The target is ribonuclease HII from Microcystis aeruginosa: MSAEPLIAGVDEVGRGALFGPVVAAVVVTVPSGFARLWELGVKDSKQLSPQKRQKLSRQIQRDFVCRIGYATVKEIDRLNIFHASLLAMSRAIGKLPLSPSLCWVDGKHIIKDLSIPQKAVIQGDQQSPVIAAASIVAKVWRDDLITRWHRRYPDYGLARHKGYGTAQHLEAIGNYGLTSQHRLSFSPCQPRLEHDCRTICPRVIEIS

The starting design is a 67-residue minibinder: QIDYDELFEKFIKEHLSPDADEEEAVDLFQMYFFANYGDELDLDDEEEEELLRQFLAFYREYRRQQQ

A model of the two together, with the target as the first chain:
């Protein structure tokens, strides 16, 4: 009687945002656990309200081993978004308490310097229950973080757009400047020639 | 359970650039704590804000001693 292999699914979120980290999650189970993930509804998560998606993420984290990794804004600016996304995924996998036999990675690329066997899965959130689950956990985690940061950076509309480059966000950058969590390497966050606002706008830390 | 002074010092030494200002340090600590302890501890908003105040106070003292 042999144990089933541990299969990890990994995905990232926040690649296109102007603000905040890129975040990855990993979810691990054995093949007999895939049906449980499908029964939870991980494939249809985009159709859920934010509150129902949060409940689904908590259920996944309760029933399965999950880990979060991220790359900071400074790392994104130093490495570029492609390599920062892979770094976030590598960090999530590196936190696992057990080594999986195989890691299914969403997208076209595998993670450099990872000793675990990997398979890149195009549109993996539609094909792999562990990737779909990872997508949900990563999205809920990142959205929650950015919503918490809205309290410290209230002028940018972060609770609504989650750091993405909406018209509201771009207007706020023009009016209030950049924060330390804006991705300076992304073109919407680069200084304009007519207005010398090249320094990061200071924030008063109001926690007390 | 958690020795927060030990946690704060470990974070600053292992995960924080010497160049970080206070705003960045608090943001990065919040992210680090949320990623590593968030599902285990389930702090409410007030508890989290108190934790961040404690971190900031510790960070300020740490920086003062580094002069």
């Amino acid at each position: 009687m042999s144990a089933e292999p541990l299969i990890a699914g990994v995905d990232e979120v926040g690649r296109g945002a102007l603000f905040g980290p890129v975040v990855a999650a990993v979810v691990v189970t054995v093949p007999s656990g895939f049906a449980r993930l499908w029964e939870l509804g991980v494939k249809d998560s985009k159709q859920l309200s934010p509150q129902k998606r949060q409940k689904l993420s908590r259920q996944i984290q309760r029933d399965f081993v999950c880990r979060i990794g991220y790359a900071t804004v400074k790392e994104i600016d130093r490495l570029n978004i492609f390599h920062a996304s892979l770094l976030a995924m590598s960090r999530a996998i590196g936190k696992l308490p057990l080594s999986p036999s195989l890691c299914w990675v969403d997208g076209k690329h595998i993670i450099k310097d990872l000793s675990i066997p990997q398979k890149a899965v195009i549109q993996g959130d539609q094909q792999s229950p562990v990737i779909a689950a990872a997508s949900i956990v990563a999205k809920v985690w990142r959205d929650d973080l950015i919503t918490r940061w809205h309290r410290r950076y209230p002028d940018y509309g972060l609770a609504r757009h989650k750091g993405y480059g909406t018209a509201q966000h771009l207007e706020a950058i023009g009016n209030y400047g950049l924060t330390s969590q804006h991705r300076l390497s992304f073109s919407p966050c680069q200084p304009r020639l007519e207005h010398d606002c090249r320094t990061i706008c200071p924030r008063v830390i109001e926690i007390s | 359970q958690i020795d927060y002074d030990e946690l704060f010092e470990k974070f600053i030494k292992e995960h924080l650039s010497p160049d970080a200002d206070e705003e960045e340090a608090v943001d990065l600590f919040q992210m680090y704590f949320f990623a590593n302890y968030g599902d285990e501890l389930d702090l409410d908003d007030e508890e989290e804000e108190e934790l961040l105040r404690q971190f900031l106070a510790f960070y300020r003292e740490y920086r003062r001693q580094q002069q």

The site is a hydrophobic patch (target P21, Y70, W141, L145 and W149) flanked by basic residues (target K74, K95, R148, R151 and R152). The binder's second helix covers the patch with M31, F34 and A35, while its E24 and D27, along with E48 of the third helix, form salt bridges around it. All structures and effects on binding described here come from computation rather than experiment. The reference is the best design so far, initially the starting one, and residues are the binder's unless assigned to the target.

Round 1 combines E22→D, M31→L and A35→V, and computed binding goes down. Position 22 has no stable partner before or after. L31 keeps methionine's contacts and adds target W141, while V35 lies against target Y70 and W141 as alanine does. The backbone hydrogen bond from Y32 to target Y70 disappears. The branched valine may crowd this spot, but the substitutions are not separated.

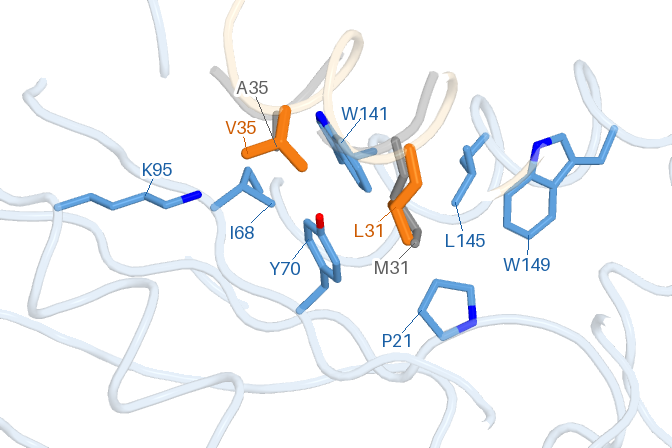
M31→L and A35→V near target Y70, W141 and W149, with old side chains gray, new ones orange and target residues blue. These views use one predicted model apiece and draw its polar contacts as dashes; the text counts only contacts that most of the models share.

In round 2, Q30→H with D39→K is expected to reduce affinity. H30 retains glutamine's hydrogen bonds to target W149 and R152 and also rests against target R148. Position 39 goes from grazing target Q61 to placing a positive charge near target R67. Either the rigid ring or charge repulsion could be responsible.

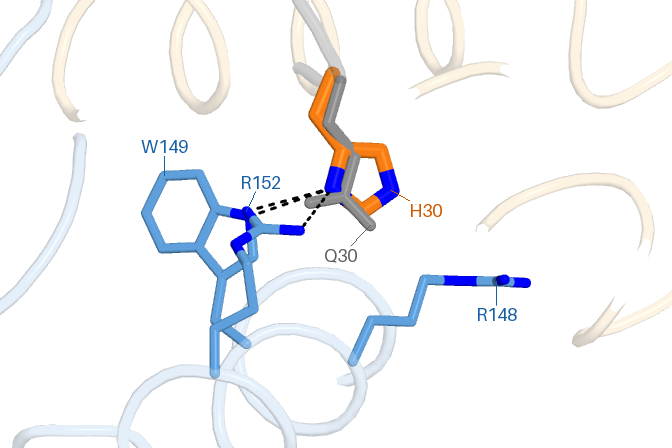
Q30→H with target R148, W149 and R152.

Round 3 introduces I12→L, M31→I and A35→S, leaving computed binding about the same. Position 12 lies outside the interface, and I31 meets the same hydrophobic partners as methionine. S35 adds contact with target I68 and hydrogen bonds to target K95, but F34 loses target D144 and L145, so gains and losses may cancel.

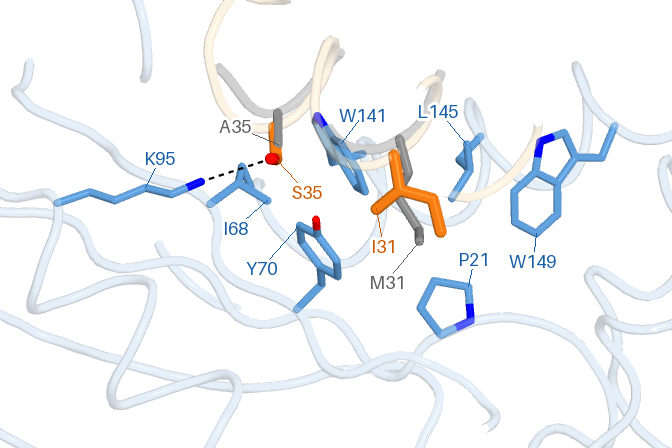
M31→I and A35→S among target I68, Y70, K95, W141 and W149.

With E6→A, M31→L and D45→E, the round 4 design is predicted to bind more tightly and becomes the reference. Position 6 makes no lasting contact. L31 again extends the hydrophobic contact to target W141. Where D45 only brushes target R151, the longer E45 lies against it and forms a salt bridge. No single substitution can be credited, although leucine's presence here suggests it is not the main liability in round 1.

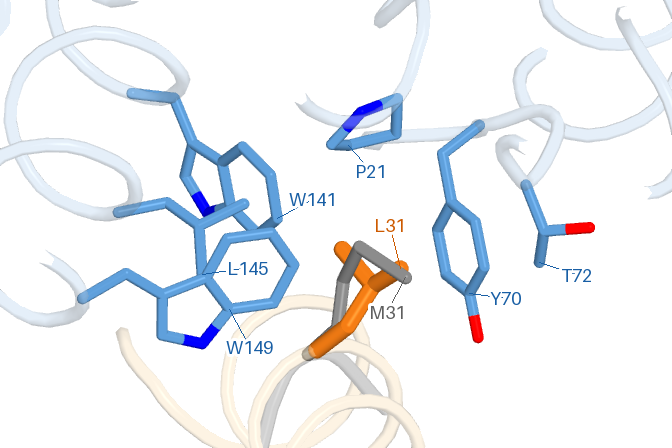
M31→L with target P21, Y70, W141, L145 and W149.

Round 5 tests D39→K alone, and computed binding goes up slightly. Lysine reaches along target Q61, which aspartate hardly meets, and hydrogen bonds to its backbone. This apparently outweighs the like charge of target R67 nearby, and points to Q30→H as the likelier cost in round 2. K39 is carried forward.

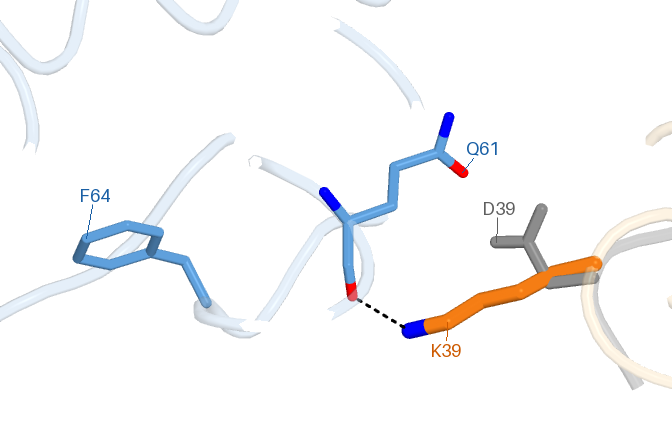
D39→K beside target Q61 and F64.

In round 6, K39→L has little effect on predicted affinity. Leucine gives up the backbone hydrogen bond but touches target Q61 and C66 and removes the charge near target R67, plausibly an even trade. The reference keeps lysine.

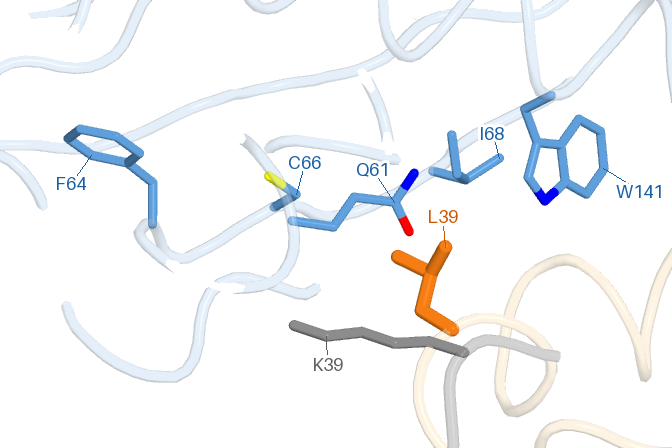
K39→L near target Q61, F64 and C66.

Y32→V, in round 7, leaves computed binding essentially unchanged and is not kept. Both side chains only skim target Y70, suggesting that the binder's aromatic ring contributes little here.

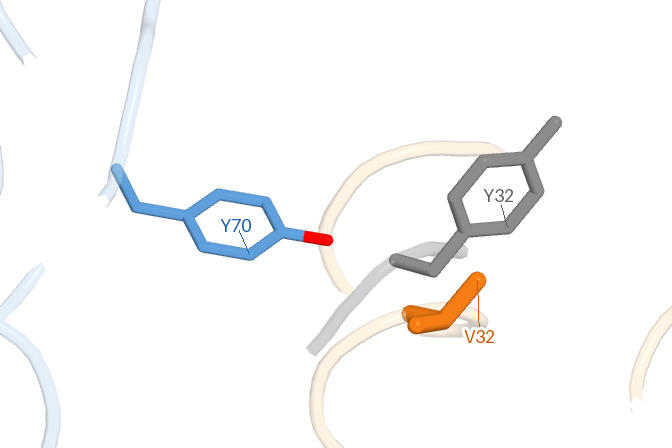
Y32→V next to target Y70.

Round 8 pairs Y32→M with E48→D, and computed binding goes down sharply. In the reference, Y32 is marginal, whereas E48 forms salt bridges with target R148 and R151. Shortening that acid could put the arginines out of reach, but the variant cannot be placed reliably on the target, so its contacts offer no explanation.

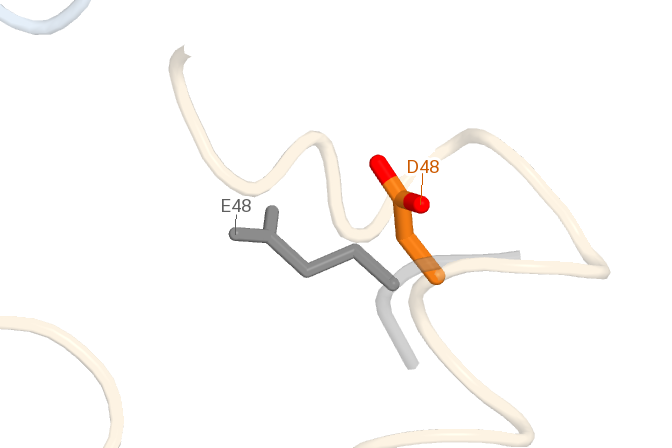
E48→D, with the old binder overlaid on the new pose and no target residue near enough to draw.

In round 9, K39→N and E48→Q make no appreciable difference to expected affinity. N39 still touches target Q61 but lacks the backbone hydrogen bond. Q48 replaces the salt bridges with a hydrogen bond to target R148 and stays packed against it. A neutral polar side chain of glutamate's length thus seems adequate at position 48.

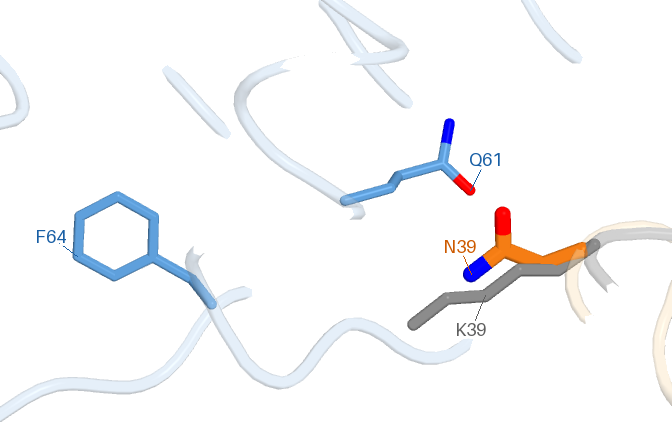
K39→N with target Q61 and F64.

The round 10 design, carrying V26→D, is predicted to bind more weakly. Valine rests against target R152. Aspartate forms a salt bridge with that arginine, but neighboring D27 loses its own, and F34 loses contact with target D144 and L145. The adjacent acids appear to compete for one partner.

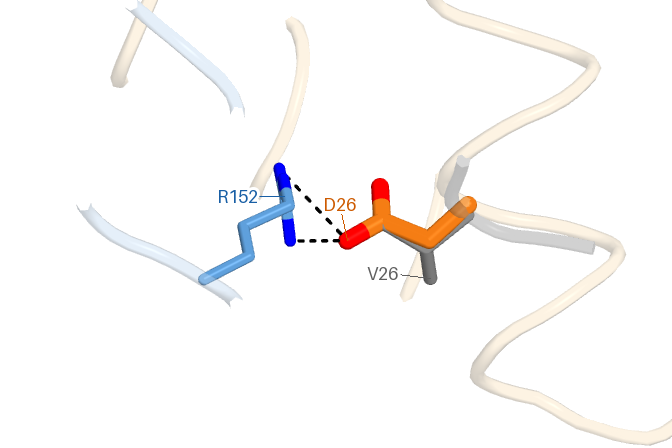
V26→D beside target R152.

Round 11 makes the reversion E45→D, and computed binding holds steady. This time aspartate keeps both the packing and the salt bridge with target R151. Glutamate's extra length is therefore unlikely to explain round 4, which leaves L31 as the more plausible contributor. The reference retains E45.

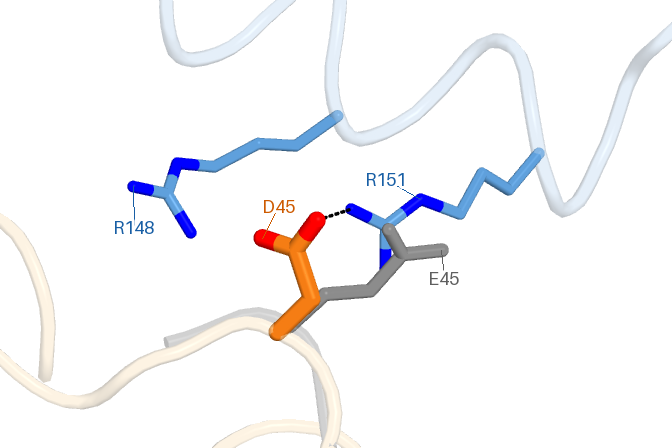
E45→D with target R148 and R151.

In round 12, V26→Q, A35→D and E48→W are together expected to reduce affinity greatly. Q26 preserves contact with target R152. D35 gains a salt bridge to target K95, which loses its hydrogen bond to N36, and sets a charge against target Y70 and W141. W48 touches target R148 but cannot form salt bridges. Burying an acid against aromatic rings is probably costly, though the other substitutions may share the blame.

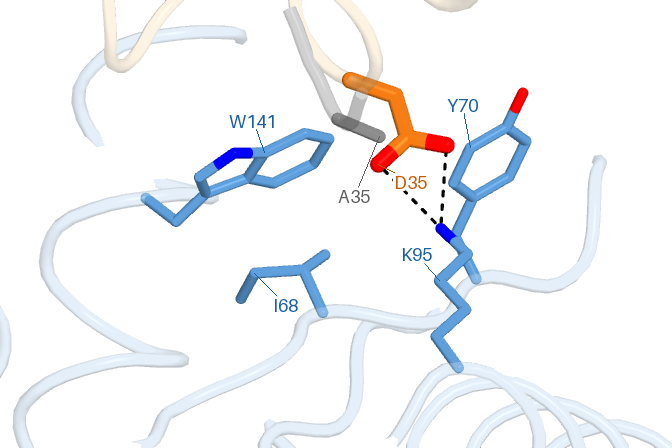
A35→D among target I68, Y70, K95 and W141.

Round 13 brings F34→L and E49→D, and computed binding goes up. The smaller L34 keeps target W141 and R148 while releasing target D144 and L145, and A35 now reaches target I68. Whereas E49 scarcely meets target R151, D49 forms a salt bridge with it and contacts target I207. Closer seating of the helix, the new charge pair or both may account for the gain. Both substitutions enter the reference.

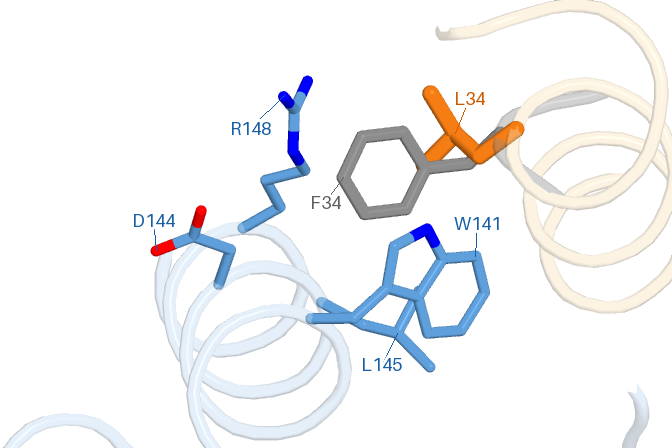
F34→L with target W141, D144, L145 and R148.

K10→R and E22→D leave predicted affinity much the same in round 14. Position 10 stays clear of the target, and shortening E22 removes only glancing contact with target R203, V204 and I205. This tolerance adds to the suspicion that A35→V is the costly change in round 1.

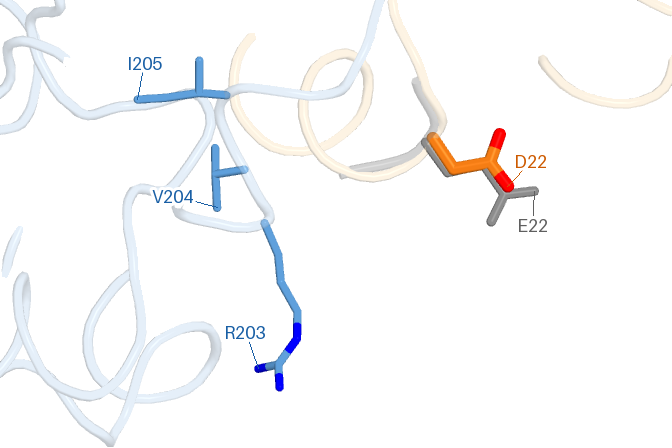
E22→D near target R203, V204 and I205.

In round 15, Q66→N produces no clear shift in computed binding. Neither amide has a steady target partner from this position at the end of the third helix.

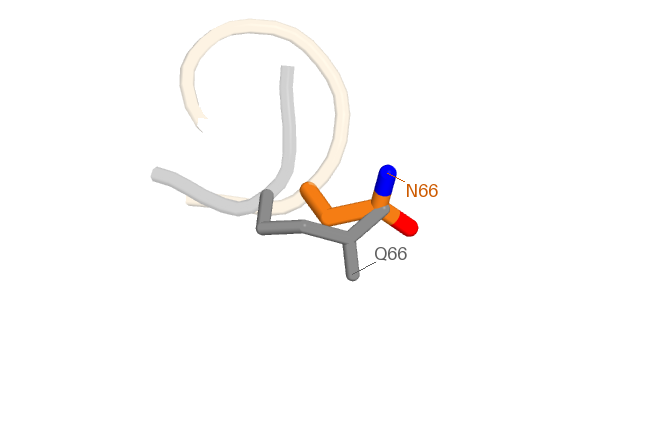
Q66→N, with no target residue within drawing range.

Round 16 tests K39→H, which is predicted to bind about as tightly as the reference. Histidine exchanges lysine's contacts with target Q61 for packing and a hydrogen bond with target R67. This edge of the site seems to offer several comparable arrangements, and K39 stays.

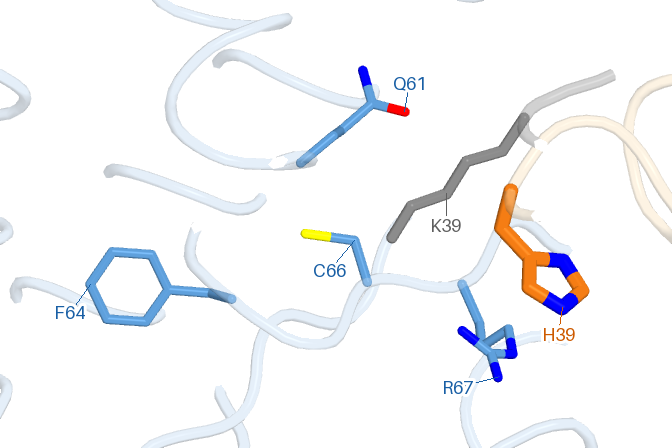
K39→H with target Q61, F64, C66 and R67.

Round 17 combines E24→N, L28→Q and D49→V, and computed binding goes down. N24 loses the salt bridge to target K74, and Q28 gives up leucine's packing against target T72. V49 touches target I207 and S208 but cannot pair with target R151. Lost charge pairing and lost hydrophobic contact are both plausible causes, and they cannot be told apart here.

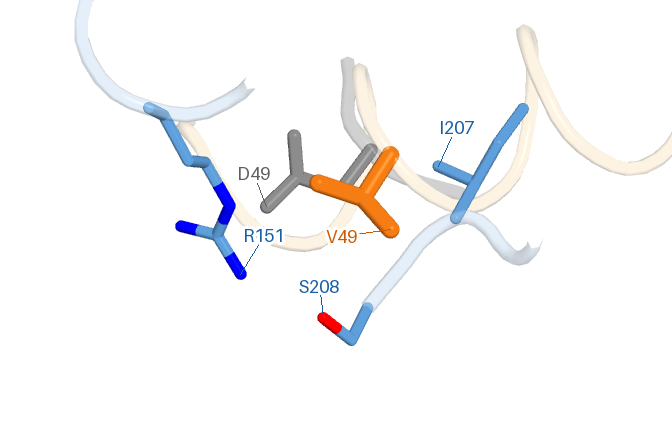
D49→V near target R151, I207 and S208.

The best design is the reference from round 13, which carries E6→A, M31→L, F34→L, D39→K, D45→E and E49→D and is predicted to bind far more tightly than the start. Its sequence is: QIDYDALFEKFIKEHLSPDADEEEAVDLFQLYFLANYGKELDLDEEEEDELLRQFLAFYREYRRQQQ

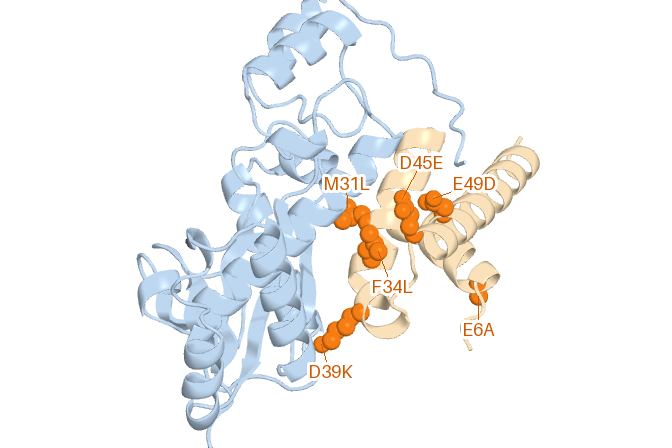
The final complex, with the target pale blue, the binder pale orange and side chains that differ from the start as orange spheres.

The predictions favor a helix that lays aliphatic side chains on the patch around target Y70 and W141, with leucine at 31 and 34 and a small residue at 35, where alanine fits and serine appears tolerated. L28 extends this face to target T72. Around it, they favor polar partners for the basic rim: E24 for target K74, D27 and Q30 for target R152, N36 for target K95, and acids at 45 and 49 for target R151. Position 48, facing target R148, accepts glutamate or glutamine. At 39, lysine is slightly preferred to aspartate, and leucine, asparagine and histidine serve about as well as lysine.

The predictions disfavor aspartate at 26, next to D27. On the less certain evidence of combined substitutions, they also argue against valine or aspartate at 35, histidine at 30, aspartate or tryptophan at 48, and removing the acids at 24 and 49 together with the leucine at 28.